# Antibody variants against an Actinomycetes BON domain-containing protein

Target, the BON domain-containing protein (residues unprefixed): MERYEITVDSPVGPLALEALEGFEVVEISGGHSRLVGSVIDQAAFHGMLNRLHDLRLEIVEIHRMDDT

Starting Fv (heavy chain H: and light chain L:, each numbered sequentially): VH: EVQLLESGGGLVQPGGSLRLSCAASGFTIGDYIMSWVRQAPGKGLEWVSSIRGYSGKTYYADSVKGRFTISRDNSKNTLYLQMNSLRAEDTAVYYCARIGPPDSDEAGALVVWGQGTTVTVSS VL: QAVLTQPASLSASPGASASLTCTLRSGINVGWHAIYWYQQKPGSPPQYLLRYLSDSLKQQGSGVPSRFSGSKDASANAGILLISGLQSEDEADYYCMIARAKGDVFGGGTKLTVL

In silico complex, binder last:
């Protein structure tokens, strides 16, 4: 299970967050949303990317947050 | 009331230029993804171009890339489509549309449409 | 090869159901995309009907009757618009669409005739 921080180029609401299961909004600022969450595996990660595109959300930044 | 009104269509010769306008009311155009969609006589819908709200990043269909430019003037709340090097196959009704924002129930959909403006490219 | 393929026409009787298909090109999995549906009547702009990704992630457009519904047929790689209890006002052109990173793609449209 990997944790990610994702910044998208739009403010997100409850419907968009329902589609992004496992993520929560930690900041909405300047028309951008910063999301933090975890995905179980690589297939779940790709599914999340597809849902972002379906809702016309463009990723500005993506960071894996796991420390060793 | 949210409305879109296109204008600037007309008859033009091949190789000519036109600028289409889409006046928006009831919302701030710069906060939304805005699109141009066209429909040739008796044919289906074809996406032409979009501009993203905050970033202003632009996207074009391959059929118009390099010839058409989407832009907006937020002080006039107006979207534009500059069409250069026009061809007969560009003949269509051109619709302006607003994408439902991701914080709404209609996220991602082309929800608000104008009535269209007609462009005819003919010698 | 077209990205989205729709039959050009379909006829059905009043009160019956119509199943309109939107088949994605080989290499694009219908399960990966929300399918957007639009209705267009002569002389008018299109109207948004509904979006279907899955039963848990679907949305009906404002004011769209519940007799319009979406689904998918994974074996056919197709989105489906079902219109039950057909009425004469349902006679229209219907377009499917997907939102891709490089821009929207529409199907060619289906003319539905209610006889």
């Amino acid at each position: 299970m990997e944790r990610y921080e994702i910044t998208v180029d739009s403010p997100v609401g409850p419907l968009a967050l329902e589609a992004l299961e496992g993520f929560e909004v930690v900041e909405i600022s300047g028309g951008h949303s910063r999301l933090v969450g975890s995905v179980i595996d690589q297939a779940a990660f790709h599914g999340m990317l597809n849902r972002l595109h379906d809702l016309r959300l463009e990723i500005v930044e993506i960071h894996r947050m796991d420390d060793t | 009331e949210v409305q879109l009104l296109e204008s600037g269509g007309g008859l033009v010769q091949p190789g000519g230029s036109l600028r289409l306008s889409c006046a928006a009311s009831g919302f701030t155009i710069g906060d939304y993804i805005m699109s141009w969609v066209r429909q040739a006589p008796g044919k289906g819908l074809e996406w032409v171009s979009s501009i993203r709200g905050y970033s202003g990043k632009t996207y074009y269909a391959d059929s118009v890339k390099g010839r058409f430019t989407i832009s907006r003037d937020n002080s006039k709340n107006t979207l534009y489509l500059q069409m250069n090097s026009l061809r007969a196959e560009d003949t269509a009704v051109y619709y302006c549309a607003r994408i439902g924002p991701p914080d709404s129930d209609e996220a991602g959909a082309l929800v608000v449409w104008g009535q269209g403006t007609t462009v005819t490219v003919s010698s | 090869q077209a990205v989205l393929t729709q039959p050009a026409s379909l006829s059905a009787s009043p009160g019956a159901s119509a199943s309109l298909t939107c088949t994605l090109r080989s290499g694009i999995n219908v399960g990966w995309h929300a399918i957007y549906w639009y209705q267009q009547k002569p002389g008018s702009p299109p109207q948004y009907l509904l979006r279907y990704l899955s039963d848990s992630l679907k949305q009906q457009g404002s004011g769209v009757p519940s007799r319009f519904s979406g689904s998918k047929d994974a074996s056919a790689n197709a989105g489906i618009l079902l219109i039950s209890g057909l009425q004469s006002e349902d006679e229209a052109d219907y377009y499917c669409m997907i939102a891709r990173a490089k821009g929207d793609v529409f199907g060619g449209g289906t003319k539905l005739t209610v006889l």

Every structure and binding effect described here is a computational prediction, not a measurement.

## The light-chain loops

The first mutant carries L:S56K, in CDR-L2, where L:Ser56 makes no lasting contact with the target. Predicted binding, given this replacement, stays about level. The lysine only grazes Glu18, and L:Leu57 now rests against the same glutamate. The opposite charges form no salt bridge, which may be why little changes. The starting design remains the parent sequence, the one on which the next mutant is built.

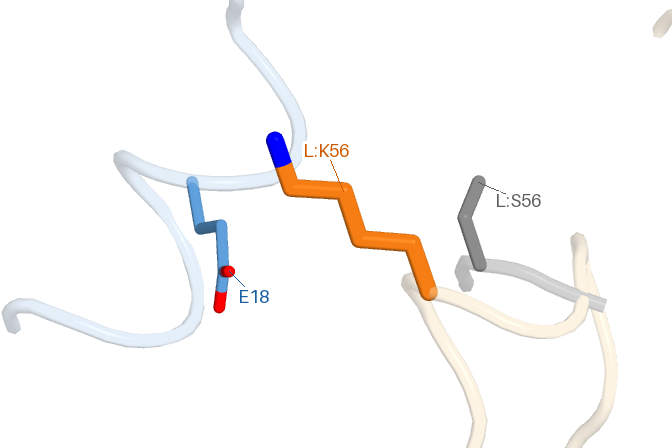
L:S56K beside Glu18, with the old side chain gray, the new one orange and target residues blue. Here and below, any dashes link polar atoms that lie close in one sampled model; the text goes by what most predictions agree on, which may be fewer bonds.

L:A99W replaces a CDR-L3 alanine that lies against Arg56. With it, the binder likely ranks below the parent sequence. No reliable bound structure emerges, so crowding by the large indole ring is only an inference.

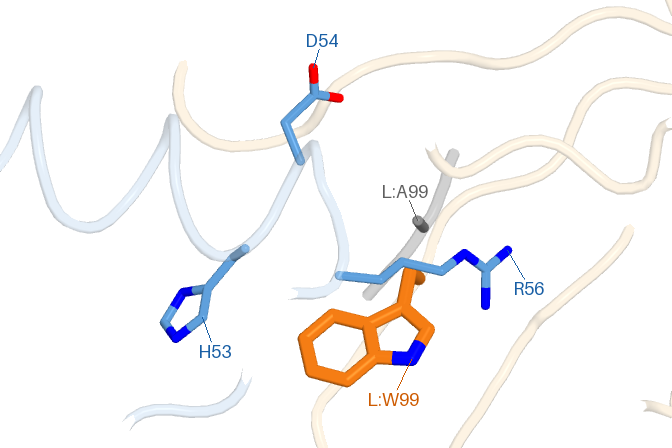
L:A99W with target His53, Asp54 and Arg56.

L:A34G removes the methyl group of a CDR-L1 alanine that touches Asp54 and hydrogen-bonds to it through its own backbone. The replacement is likely beneficial for binding, and it joins the parent sequence. Glycine keeps the hydrogen bond and gives up the packing. Elsewhere, H:Lys57 gains a salt bridge with Glu58, and L:Ala101 meets His53. Losing the methyl may let the whole Fv settle differently against the target.

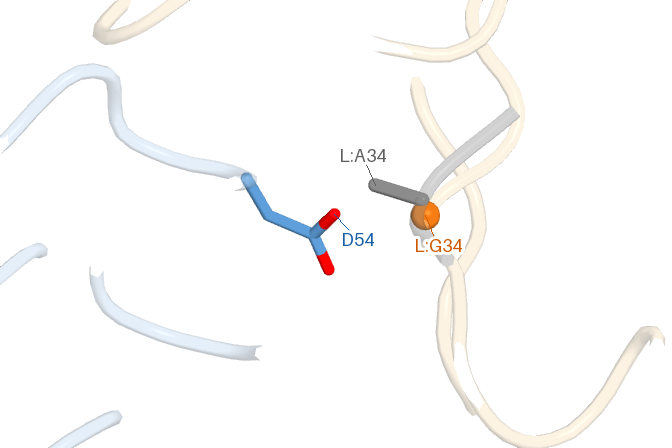
L:A34G with target Asp54.

## CDR-H3 and CDR-H2

H:A107F enlarges a CDR-H3 alanine that brushes Leu15 and Leu55. If the binder undergoes this replacement, its complex is expected to form less readily. The ring does pack against Leu55, and H:Arg52 adds packing with Asp9, but H:Pro102 leaves Ser10 and Leu57, and L:Ala99 leaves Arg56. The added bulk seems to displace neighbouring contacts.

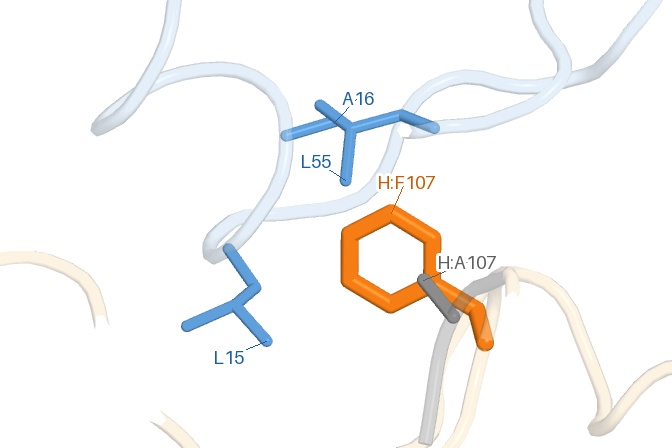
H:A107F with target Leu15, Ala16 and Leu55.

H:R52Y changes a CDR-H2 arginine that forms salt bridges with Asp9 and Glu58, lies along Glu58 and hydrogen-bonds to the Arg56 backbone. In silico, this mutant's affinity declines sharply relative to the parent sequence. The Fv cannot be placed on the target with confidence. A neutral ring presumably cannot stand in for a cation between two carboxylates.

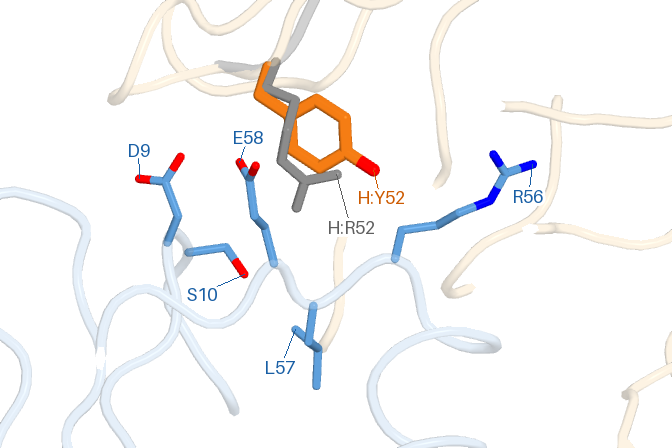
H:R52Y with target Asp9, Ser10, Arg56, Leu57 and Glu58.

H:G108D alters a CDR-H3 glycine whose backbone hydrogen-bonds to Arg56. Computed binding, given this replacement, drops steeply, and no dependable complex is found. Although an acid near arginine looks complementary, the loop may have no room for a side chain, or may need a backbone shape that glycine allows.

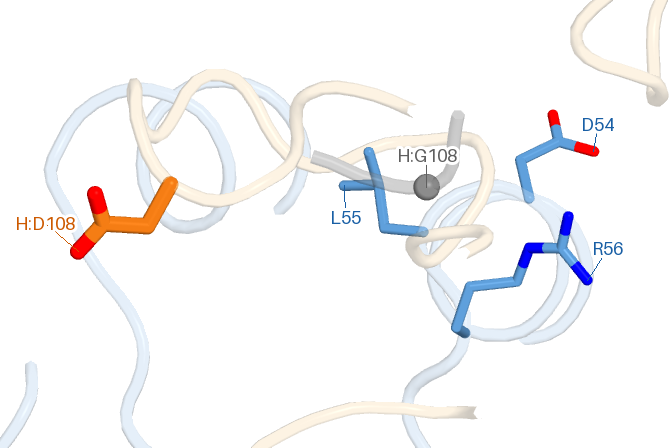
H:G108D laid onto the parent's pose, with target Asp54, Leu55 and Arg56.

H:R52K/L:W32F changes the arginine bridging Asp9 and Glu58, along with a CDR-L1 tryptophan that skims Asn50 and Asp54. With this pair, the binder likely ranks below the parent sequence. Lysine packs against Asp9 and keeps both that salt bridge and the bond to the Arg56 backbone, but loses Glu58. L:Phe32 sits against Asn50. Lysine's smaller charged group probably cannot span both acids, though the two replacements are not tested apart.

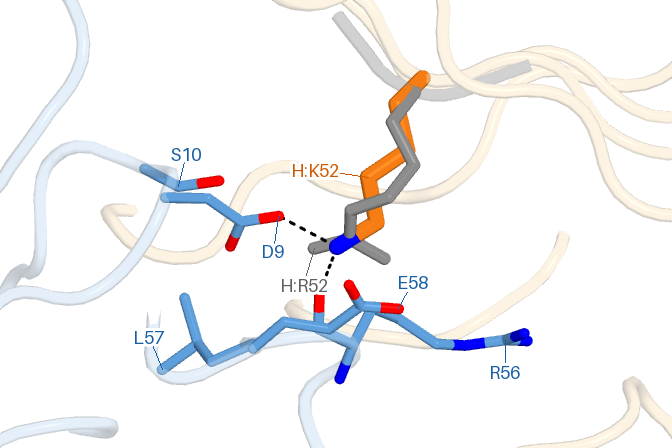
H:R52K with target Asp9, Ser10, Arg56, Leu57 and Glu58.

H:Y54R replaces a CDR-H2 tyrosine resting on Pro11 and Gly31. Relative to the parent sequence, it is likely neutral for binding. Arginine keeps the Gly31 contact and loses Pro11, which suggests that the aromatic ring is dispensable. The parent sequence keeps tyrosine.

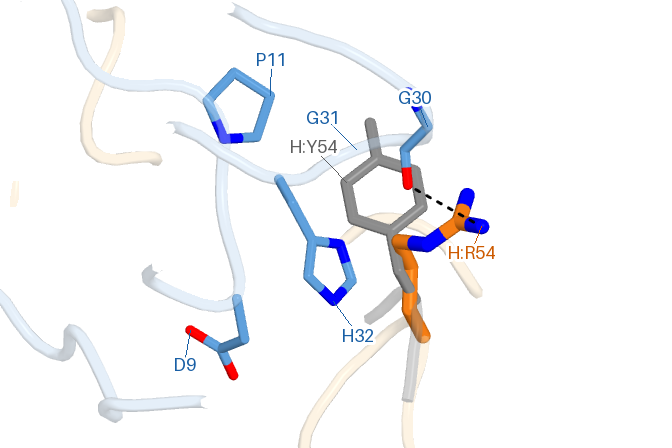
H:Y54R with target Asp9, Pro11, Gly30, Gly31 and His32.

H:A107G/L:R100G removes two side chains: the alanine brushing Leu15 and Leu55, and a CDR-L3 arginine with no persistent target contact. If the binder undergoes both replacements, its complex is predicted to form more readily, and both enter the parent sequence. H:Gly107 grazes Leu55, L:Gly100 has no steady partner, and L:Ala101 loses His53. These contacts do not explain the gain, and neither glycine can be credited alone.

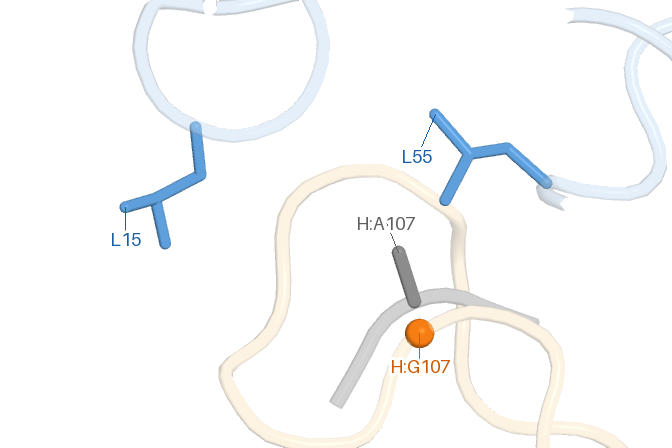
H:A107G with target Leu15 and Leu55.

H:D103K reverses the charge of a CDR-H3 aspartate that lightly touches Gly13 and Leu15. In silico, the mutant's affinity falls far below that of the parent sequence. Lysine only skims Gly13 and Pro14. Such faint contacts hardly account for the loss, but a target helix begins at Pro14, and the exposed backbone amides at a helix start generally suit an acid better than a cation.

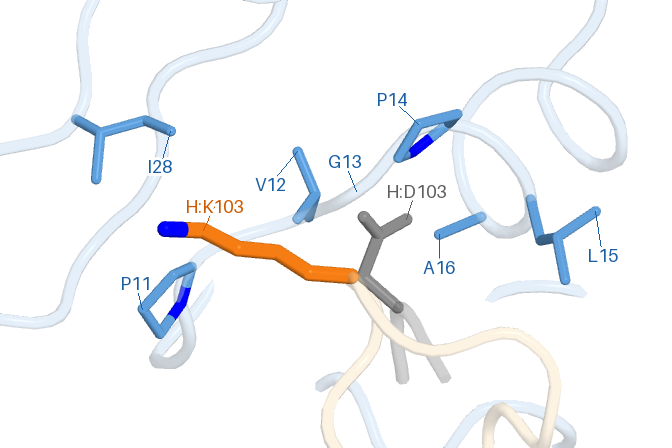
H:D103K with target Pro11 through Ala16, and Ile28.

H:Y59N/H:L110V shortens a CDR-H2 tyrosine hydrogen-bonded to Glu58 and a CDR-H3 leucine that just reaches Arg56. Modelled binding, given this pair, stays roughly level, and neither replacement is kept. Asparagine loses touch with the target, while valine still grazes Arg56. The tyrosine's bond may be expendable because H:Arg52 and H:Lys57 also engage Glu58.

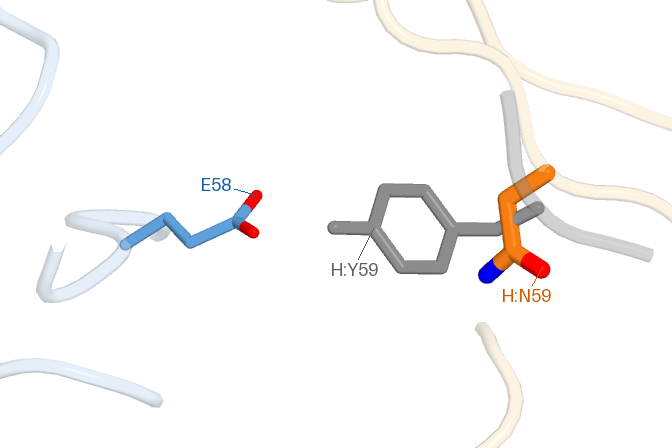
H:Y59N with target Glu58.

## The target's Arg51 helix and Ser10 loop

L:L53I swaps a CDR-L2 leucine lying against Arg51 for its isomer. With it, the binder likely ranks above the parent sequence, and the mutant becomes the new parent. Isoleucine retains Arg51 and also packs against Asp54, about one helical turn away. Branching nearer the backbone appears to fit this helix face more closely.

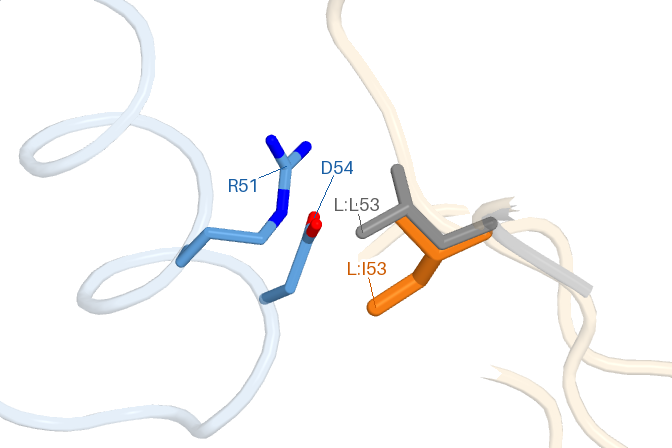
L:L53I with target Arg51 and Asp54.

H:G53E adds a side chain to a CDR-H2 glycine that has no stable target contact. The replacement is likely detrimental to binding, even though both the glutamate and H:Arg52 gain hydrogen bonds to Ser10. Placing a negative charge near Asp9, or losing glycine's backbone freedom, may cost more than those bonds return.

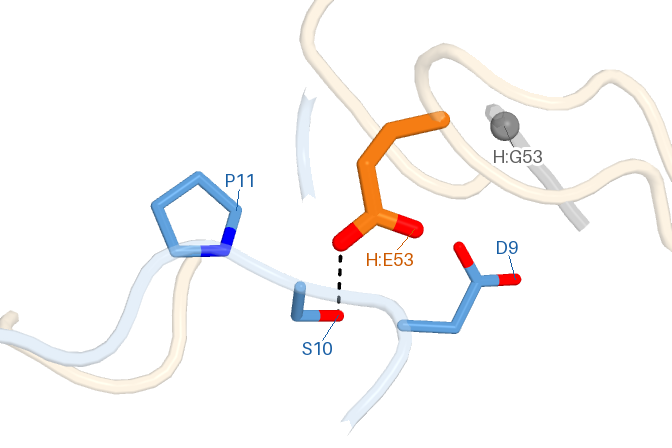
H:G53E with target Asp9, Ser10 and Pro11.

## Around Arg56 and its flanks

H:I99D replaces a CDR-H3 isoleucine packed against Arg56. If the binder undergoes this change, its complex is expected to form far less readily. No trustworthy bound arrangement results. The isoleucine probably provides a nonpolar wall for the long arginine side chain, where a short carboxylate would pack poorly and be costly to bury.

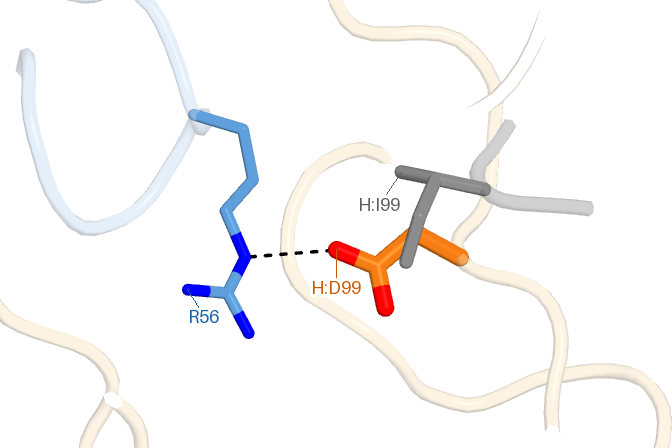
H:I99D with target Arg56.

L:A99T/L:D104I changes two CDR-L3 residues. In the current parent, the backbone of L:Ala99 hydrogen-bonds to His53, and L:Asp104 forms a salt bridge with Arg56. In silico, this mutant's affinity declines greatly, and its placement on the target is uncertain. Removing the charge partner of Arg56 is a plausible cause, but the larger residue at L:99 may contribute.

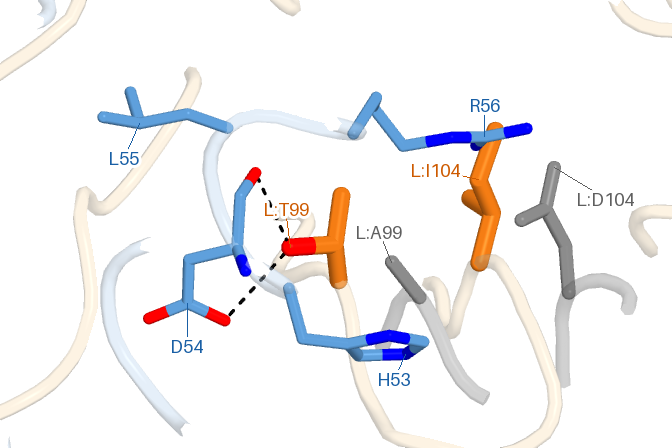
L:A99T/L:D104I with target His53, Asp54, Leu55 and Arg56.

H:R52Y/L:A99H puts rings in place of the arginine spanning Asp9 and Glu58 and the alanine bonded to His53. Predicted binding, given both, drops heavily, with no reliable complex to inspect. H:R52Y alone causes a large predicted loss in an earlier parent, so it could be sufficient here, and the histidine's share is unknown.

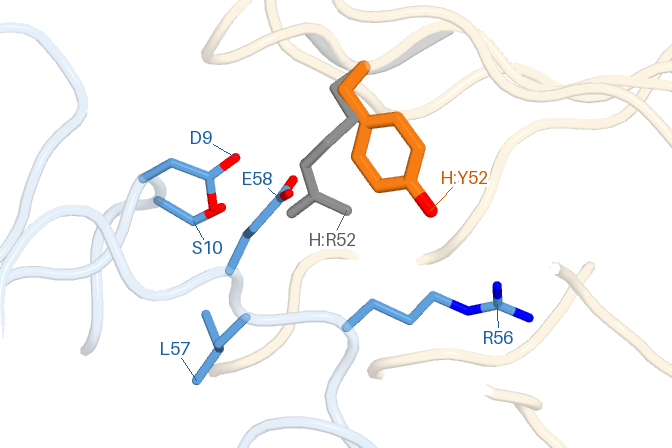
H:R52Y laid onto the parent's pose, with target Asp9, Ser10, Arg56, Leu57 and Glu58.

H:D103I/L:Y36L makes two polar residues aliphatic. In this parent, H:Asp103 nestles against Gly13 and Leu15 and hydrogen-bonds to the backbone of Leu15 and Ala16, while L:Tyr36 bonds to the Asp54 backbone. With the pair, the binder likely ranks below the parent sequence. L:Leu36 has no lasting contact, and H:Ile103 shifts onto Pro11 and Val12, making a backbone-to-backbone bond with Pro11. H:Pro102 gains a similar bond with Gly13 and L:Leu57 reaches Glu18, but H:Tyr54 loses Pro11. The new contacts apparently do not make up for the lost side-chain hydrogen bonds, though the cost cannot be divided between the replacements.

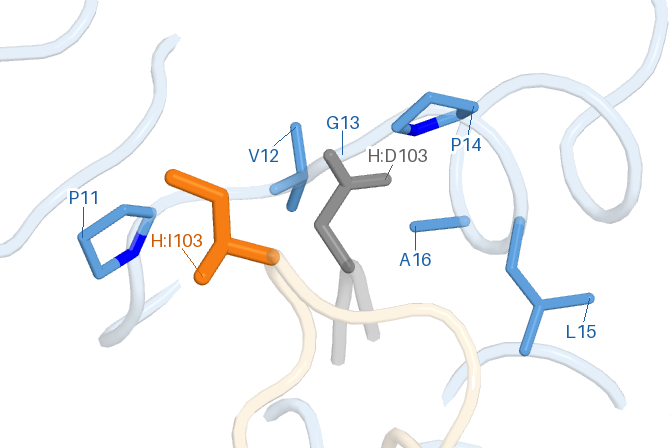
H:D103I with target Pro11 through Ala16.

## The whole interface

The best design carries H:A107G/L:A34G/L:L53I/L:R100G. It is predicted to bind far better than the start, and its interface is modelled with moderate confidence.

Final Fv: VH: EVQLLESGGGLVQPGGSLRLSCAASGFTIGDYIMSWVRQAPGKGLEWVSSIRGYSGKTYYADSVKGRFTISRDNSKNTLYLQMNSLRAEDTAVYYCARIGPPDSDEGGALVVWGQGTTVTVSS VL: QAVLTQPASLSASPGASASLTCTLRSGINVGWHGIYWYQQKPGSPPQYLLRYISDSLKQQGSGVPSRFSGSKDASANAGILLISGLQSEDEADYYCMIAGAKGDVFGGGTKLTVL

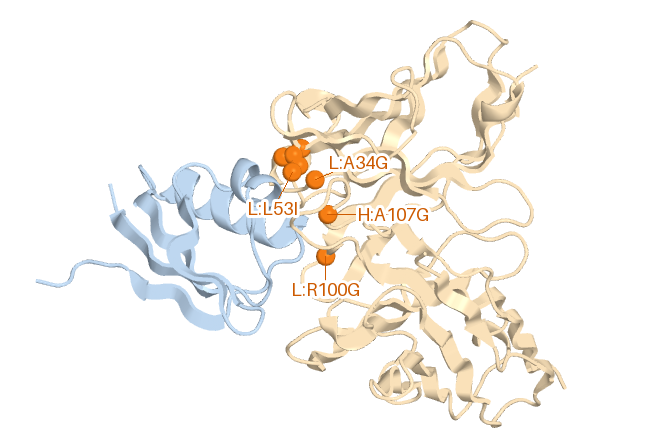
The final complex, with the target pale blue, the binder pale orange and side chains that differ from the start as orange spheres.

The predictions favor a binder that surrounds target Arg56 with nonpolar packing from H:Ile99, a backbone hydrogen bond from H:Gly108 and a salt bridge from L:Asp104, the last tested only in a pair. H:Ile33 also packs there but is untested. Next to this site, they favor arginine at H:52 to span Asp9 and Glu58, and aspartate at H:103 facing the backbone of Leu15 and Ala16.

Along the helix bearing Arg51 and Asp54, they favor glycine at L:34 and isoleucine at L:53, probably with the L:Tyr36 hydrogen bond intact. Glycines at H:107 and L:100 are favored together, and in the final model the backbones of L:Ala99 and L:Gly100 both bond to His53. Positions L:56, H:54, H:59 and H:110 tolerate the replacements tried.

The predictions disfavor large rings at H:107 or L:99, tyrosine at H:52, lysine at H:103, and acids at H:53, H:99 or H:108. Neither a nearby opposite charge nor an added contact is enough to expect tighter binding to this target, because the side chain also has to fit without disturbing its neighbours.